# Fitting a nanobody to the strands of a B3 domain

How does a protein grip a surface where greasy and charged side chains sit side by side? Covering a methionine or a leucine is usually favorable, but covering an arginine or a carboxylate strips away water that something must replace. That is the problem posed by the strands and loops of our target, a TF-B3 domain-containing protein from Moraceae, whose sequence here may represent a single domain. The binder is a nanobody of 118 residues.

Target sequence: MAVMIFQKSLKKTDVASRLSFPSKSIKNLPGFEGRNVVHLRVMDKRGSPWRFSCYIRKKGGFRKPVLSGDWHRFVVSKGLSIGDEVRLFKEIDQATGALLHYRVEVTKFNQMRLFGVSIEHAPTIVRM

Starting binder: ELQLVESGGGLVQAGGSLTVSCAASGFTFSSYLMHWSRQAPGKERELVATISSGGSIFYADTVKGRFTISRDNAKNTLYLQMNSLKPEDTAMYYCARFSVDGNGEQYWGQGTQVTVSG

In silico complex, binder last:
């Protein structure tokens, strides 16, 4: 059973460095157990593994969670741009409640541009 | 040294069944999440099924109810039983160990070809 942790349209900083992790979604992560980081073993639709590390900064009464680790390498590998969508799930065995693994999906919003942008596997999605 | 060797592929009629297997060596098989992926001509590789060290299982939607992943830790062998096969299941099937120290490029076996006709 898939439980969505978050769905986010990527902002400039998400693409350039670390993902600003939605604070409301922290409850869906493993417990930090006094640490400021948890590591997620994530599988993509191609069966490729990624290690996303979620850091929580203790500053100013608000938690500012970010994904790092393999995050930027994932962005580069998938060719993600500002406005593309990322969905993170945890797969749970419904009978036992045990975590199987995390899973990540992307949706790319390519636009057709003069001289520019390749259309990969969604030829009916043409954007400018 | 890590080795994964897939076998059991072949030609099968639509609606038929086939089991592929993966013999593993060079690592502690029972400690790892293992998975099957497949790649059809002209398409990107797709994850088919995963099985954890504790026996928890995930299936891609395209194969749910038709495929069964299993493991025999005593024999260091991973299995994929494929029933109700369709022409769109035609692909090279790859065994892999889930690794967190790379982007999935550690080791894939050479694959075993499954061809579904009719």
């Amino acid at each position: 059973m898939a439980v969505m942790i978050f769905q986010k349209s990527l902002k400039k900083t998400d693409v350039a460095s670390r993902l600003s992790f939605p604070s409301k979604s922290i409850k869906n992560l493993p417990g930090f157990e006094g640490r400021n980081v948890v590591h997620l073993r994530v599988m993509d639709k191609r069966g490729s593994p990624w290690r996303f590390s979620c850091y929580i900064r203790k500053k100013g009464g608000f938690r500012k969670p970010v994904l790092s680790g393999d995050w930027h390498r994932f962005v580069v590998s998938k060719g993600l741009s500002i406005g593309d969508e990322v969905r993170l799930f945890k797969e749970i065995d419904q009978a036992t409640g045990a975590l199987l693994h995390y899973r990540v999906e992307v949706t790319k919003f390519n636009q057709m541009r003069l001289f520019g942008v390749s259309i990969e596997h969604a030829p009916t999605i043409v954007r400018m | 040294e890590l080795q994964l060797v897939e076998s059991g592929g072949g030609l099968v009629q639509a609606g038929g069944s086939l089991t592929v297997s993966c013999a593993a060596s060079g690592f502690t098989f029972s400690s790892y999440l293992m998975h099957w992926s497949r790649q059809a001509p002209g398409k990107e590789r797709e994850l088919v099924a995963t099985i954890s060290s504790g026996g928890s299982i995930f299936y891609a939607d395209t194969v749910k109810g038709r495929f069964t992943i299993s493991r025999d830790n005593a024999k260091n062998t991973l299995y994929l039983q494929m029933n109700s096969l369709k022409p769109e299941d035609t692909a090279m099937y790859y065994c892999a160990r889930f690794s967190v120290d790379g982007n999935g490029e550690q080791y894939w076996g050479q694959g075993t070809q499954v061809t579904v006709s009719g």

Every structure and binding outcome here is a computed prediction, and none comes from an assay. Each mutant is made from the baseline, the best design so far, and compared with it.

## CDR2 and the base of CDR3

Problem: In the binder, S56 of CDR2 rests against target L100, while F98 of CDR3 covers target R41, V42, M43 and P49. Is predicted binding lower or higher after S56Y/F98Q?

Solution: Much lower, and the mutant cannot be placed on the target with confidence. One mutation adds bulk and the other swaps a ring for a polar amide. Either could be responsible.

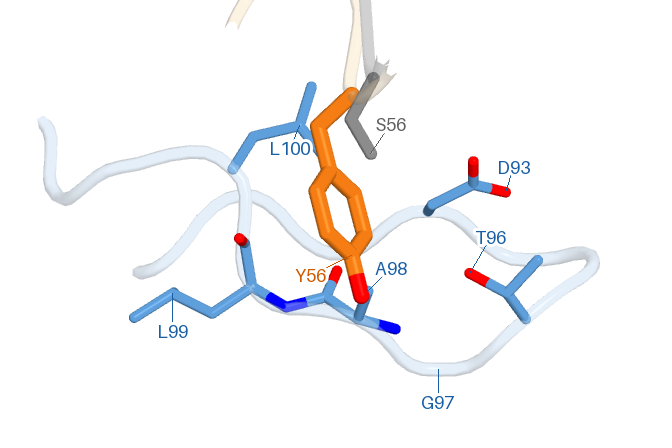
S56Y, laid onto the baseline pose near target D93, A98 and L100, with the old side chain gray, the new one orange and target residues blue. Only one of the repeated predictions is pictured each time, with dashes for its possible hydrogen bonds; only those that persist from model to model count as bonds in the text.

Problem: Now change only binder F98, the ring lying across target R41, V42, M43 and P49. Is modelled binding preserved, improved or reduced following F98N?

Solution: Sharply reduced, with no reliable bound structure. Asparagine is short and polar, so it probably cannot replace a broad ring against methionine, proline and the hydrocarbon stem of arginine.

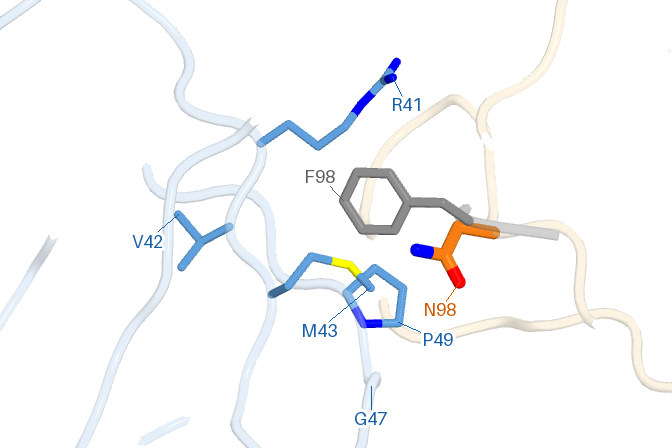
F98N beside target R41, V42, M43 and P49.

Problem: Binder S56 contacts target L100, which the neighboring binder residue I57 only grazes. Does S56L/I57R damage predicted binding?

Solution: It does, severely, and no dependable arrangement of the complex emerges. The larger side chain at 56 or the new charge at 57 might be at fault, and this pair cannot tell us which.

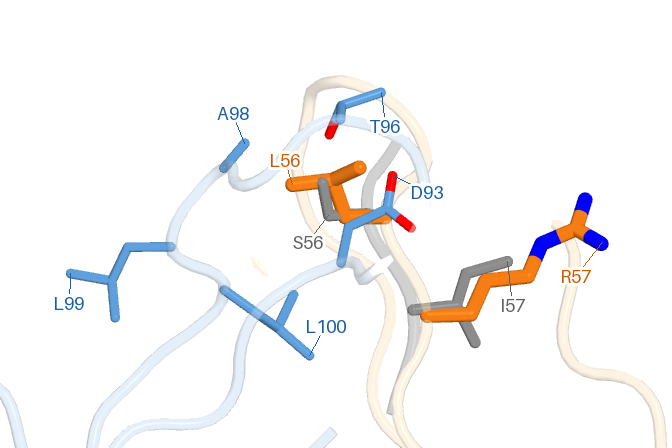
S56L/I57R near target D93, A98 and L100.

Problem: Binder F58, also in CDR2, lies against target E91 and R103. If the F58H mutant were built, would we expect it to beat the baseline?

Solution: Probably not, as it is predicted to fall far short. Its placement is uncertain. Histidine is aromatic, but it is smaller and more polar, and may cover the stems of those charged side chains less well.

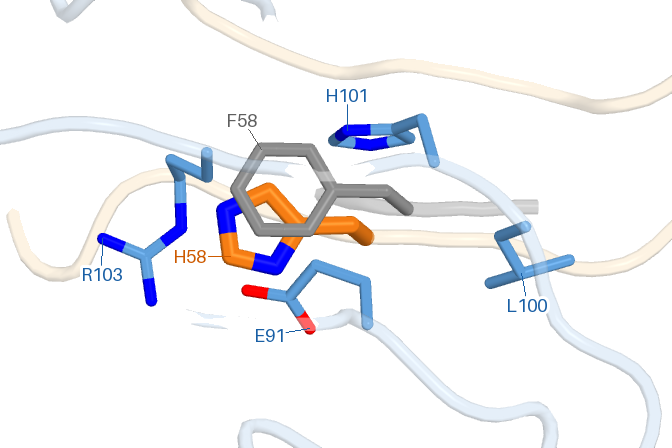
F58H with target E91, H101 and R103.

Problem: Return to binder S56, against target L100, and mutate it alone. Where does S56I land relative to the baseline?

Solution: Far below it in predicted binding, with no trustworthy pose. Pairing isoleucine with leucine sounds sensible, but target D93 is also nearby, and a small polar side chain may suit that mixed setting better.

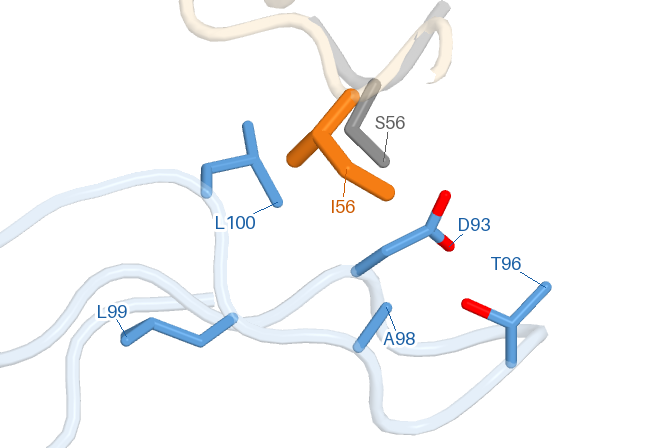
S56I, laid onto the baseline pose near target D93, A98 and L100.

Problem: A flat ring offers another shape in place of binder S56 beside target L100. Is computed binding lower or higher after S56F?

Solution: Much lower. The complex has no well-defined geometry, so we can only infer that the ring needs more room than this spot offers, or that the hydroxyl is missed.

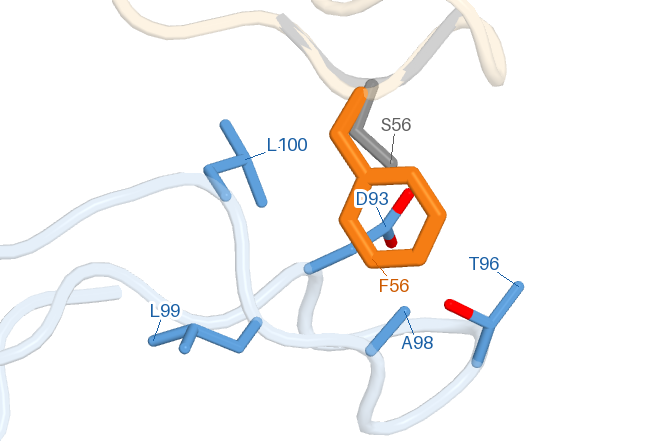
S56F, superimposed on the baseline pose beside target D93, T96 and L100.

Problem: Valine is closer in size to binder S56, which leans on target L100. Is predicted binding preserved, improved or reduced following S56V?

Solution: Greatly reduced, again without a reliable pose. Even a modest hydrophobic group is costly, which suggests that serine's polarity or unbranched shape matters along with its size.

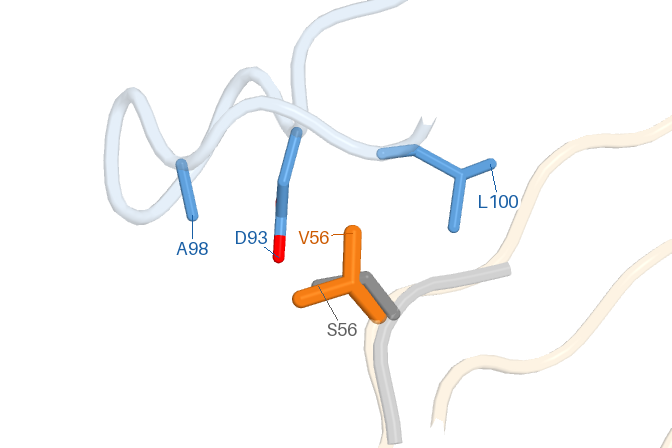
S56V near target D93, A98 and L100.

Problem: Binder F58 presents a nonpolar face to target E91 and R103. Does F58L, which is also nonpolar, damage modelled binding?

Solution: It does, badly, and the binder's position becomes uncertain. Greasiness alone appears insufficient, perhaps because leucine lacks the reach and flat face of the ring.

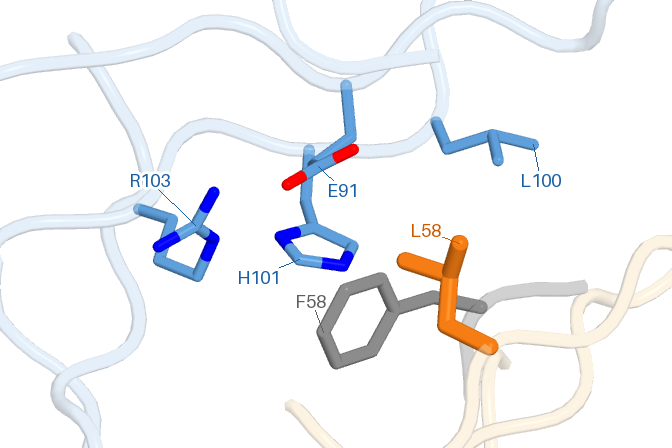
F58L beside target E91, H101 and R103.

Problem: Proline is compact and would restrict the backbone where binder S56 meets target L100. Where does S56P land relative to the baseline if we imagine building it?

Solution: It would probably fall far short, as predicted binding drops steeply. No convincing complex is found. Proline removes both the hydroxyl and the backbone NH, and it may also distort CDR2.

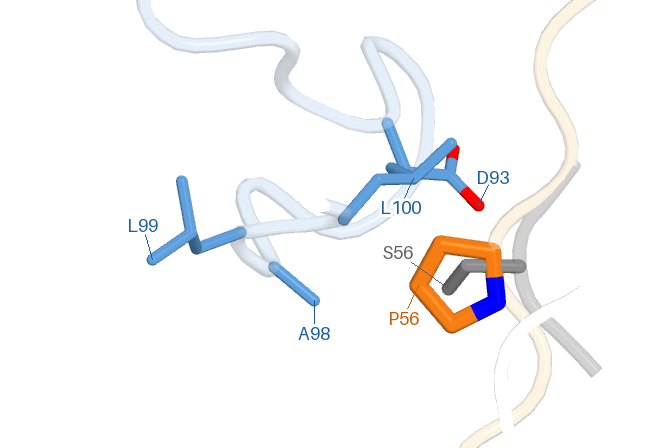
S56P, laid onto the baseline pose near target D93, L99 and L100.

Problem: Binder F58 contacts target E91 and R103, and binder F98 contacts target R41, V42, M43 and P49. How does F58Y/F98W compare with the baseline?

Solution: On par in predicted binding, so the starting design remains the baseline. Each new ring touches the same residues as the old one. Both positions seem to accept a large aromatic side chain, although a gain at one could be hiding a loss at the other.

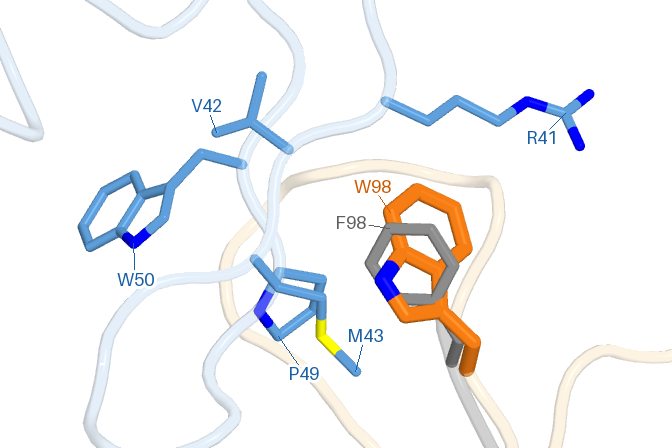
F98W with target R41, V42, M43 and P49.

## CDR1 and the middle of CDR3

Problem: Binder L33 in CDR1 sits against target H101. Is predicted binding lower or higher after L33V?

Solution: Lower, though the drop is less severe than the earlier ones. The bound structure is uncertain, but valine is one carbon shorter and may fail to reach the histidine.

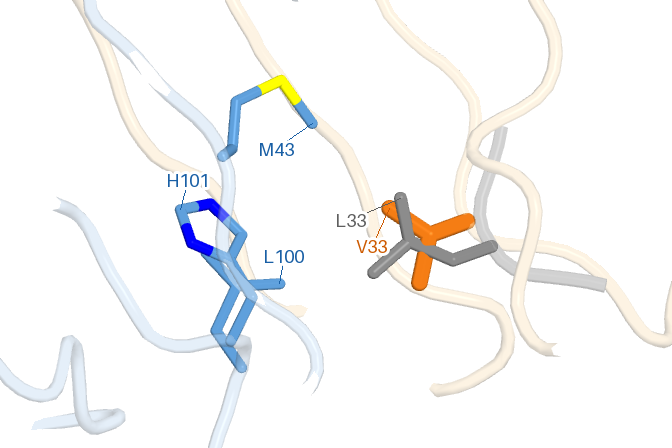
L33V near target M43, L100 and H101.

Problem: In CDR3, binder V100 contacts target R41 and R51, while binder N103 just brushes target R73. Is modelled binding preserved, improved or reduced following V100L/N103D?

Solution: Improved, and both mutations enter the baseline. The contacts do not explain why: the binder's new L100 only skims target R41, and its D103 has no lasting partner. A negative charge near several arginines could help, but neither mutation can be credited alone.

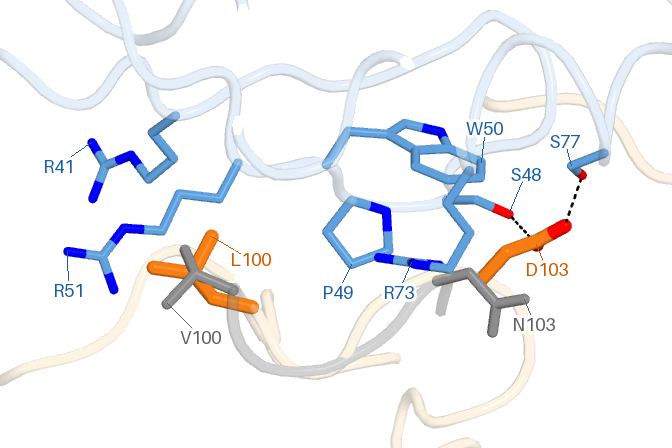
V100L/N103D with target R41, R51 and R73.

## CDR2 and CDR3 along the target's strands

Problem: In this baseline, binder F58 touches target E91, H101 and R103. Does F58S damage predicted binding?

Solution: It does, heavily. Serine makes only glancing contact with target E91, L100 and H101, and binder T50 loses its hydrogen bond to target H101. The ring probably supports that neighboring bond as well as supplying its own packing.

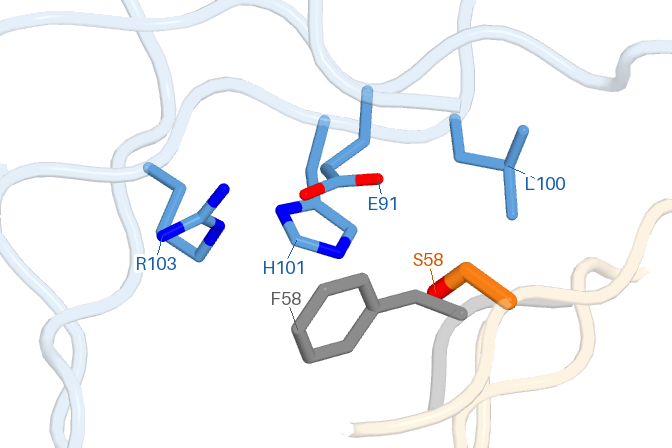
F58S beside target E91, L100, H101 and R103.

Problem: Binder T50 in CDR2 nestles against target M43 and H101 and hydrogen-bonds to the histidine. If T50Q were built, would it be expected to beat the baseline?

Solution: Probably not, since its computed binding is far worse and its pose unresolved. Glutamine can form hydrogen bonds too, but its longer chain may overshoot a partner that threonine meets at close range.

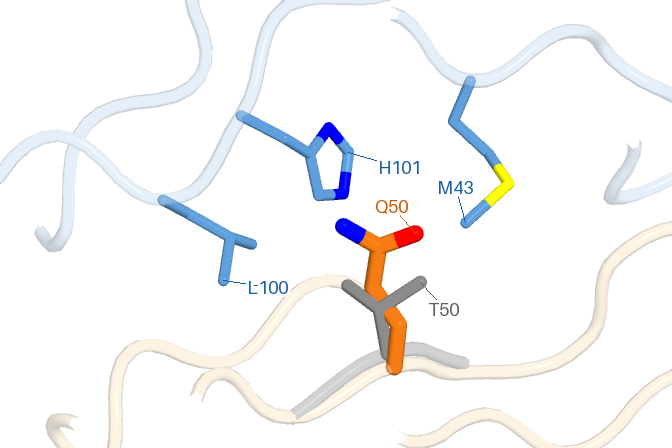
T50Q, laid onto the baseline pose near target M43, L100 and H101.

Problem: Binder G102 in CDR3 has no persistent contact with the target. Where does G102P land relative to the baseline?

Solution: Above it in predicted binding, so G102P is carried forward. The proline settles against target H39 and R51. Elsewhere in the loop, binder L100 now meets target H101, binder D101 gains a backbone hydrogen bond to target R41, and binder D103 forms a salt bridge with target R51. Replacing flexible glycine plausibly holds CDR3 in a shape that presents several residues at once.

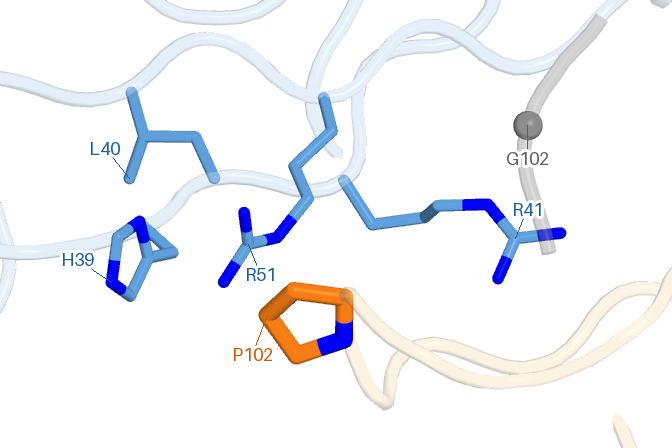
G102P near target H39, R41 and R51, with the previous binder laid onto the new pose.

Problem: Binder F58 still lies against target E91, H101 and R103. Is computed binding lower or higher after F58M, which supplies a long, flexible side chain?

Solution: Much lower. Methionine hardly reaches those residues. Binder Q106 gains a hydrogen bond to target R41, but binder L33 loses contact with target L100, and binder T50 loses both its packing against target M43 and its bond to target H101. A rigid ring appears to brace this side of the interface.

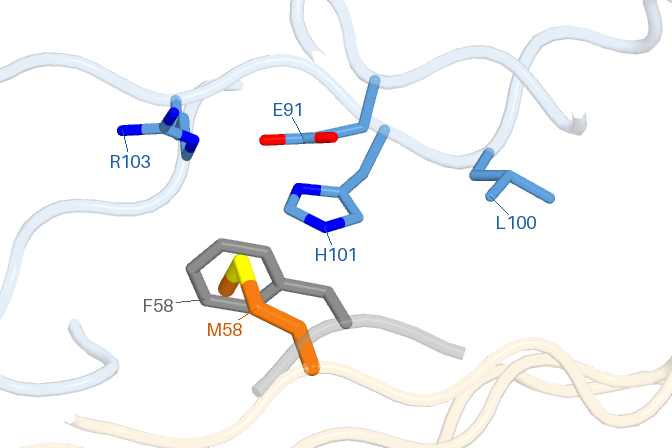
F58M with target E91, L100, H101 and R103.

Problem: Binder Q106 in CDR3 hydrogen-bonds to the backbone of target G47 and rests on target P49. Is predicted binding preserved, improved or reduced following Q106D?

Solution: Improved, and Q106D joins the baseline. Aspartate trades those contacts for a salt bridge with target R41. Binder S56 gains contact with target L100, binder P102 exchanges its packing against target R51 for a backbone hydrogen bond to it, and binder D101 loses its backbone bond to target R41. The new charge pair likely outweighs what is given up.

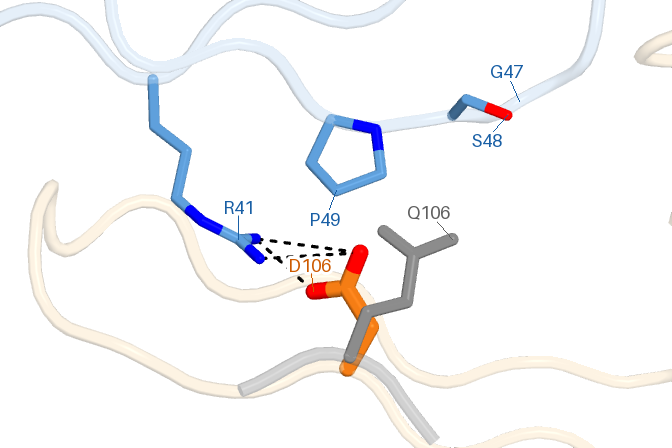
Q106D beside target R41, G47 and P49.

## The whole interface

The best design overall carries V100L/G102P/N103D/Q106D. Its predicted binding is far better than that of the start, and its interface is modelled with confidence.

Final binder: ELQLVESGGGLVQAGGSLTVSCAASGFTFSSYLMHWSRQAPGKERELVATISSGGSIFYADTVKGRFTISRDNAKNTLYLQMNSLKPEDTAMYYCARFSLDPDGEDYWGQGTQVTVSG

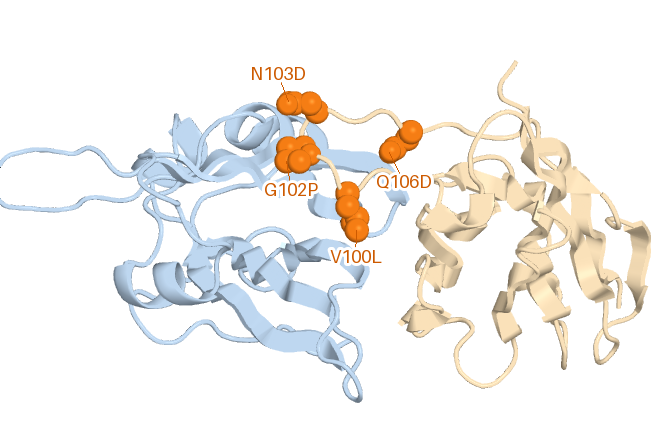
The final complex, with the target pale blue, the binder pale orange and the side chains of V100L/G102P/N103D/Q106D as orange spheres.

What, then, does this target want? The predictions favor large aromatic side chains at binder position 58, against target E91 and R103, and at position 98, over target R41, M43 and P49. Phenylalanine serves at both, and tyrosine at 58 paired with tryptophan at 98 does about as well. Around target H101, they favor leucine at binder position 33 and a hydrogen-bonding threonine at 50. At binder position 56 they favor serine, which hydrogen-bonds to target D93 in the final model. Binder framework residues R45 and L47 add hydrogen bonds to the target's backbone, though neither is varied here.

In CDR3, the predictions favor proline at 102 and acidic side chains facing the target's arginines. Binder D106 pairs with target R41, and binder D103, introduced only together with leucine at 100, pairs with target R51.

The binder changes to avoid, by the same predictions, are hydrophobic residues or proline at 56, smaller or nonaromatic residues at 58, a small polar amide at 98, shortening 33 to valine and lengthening 50 to glutamine.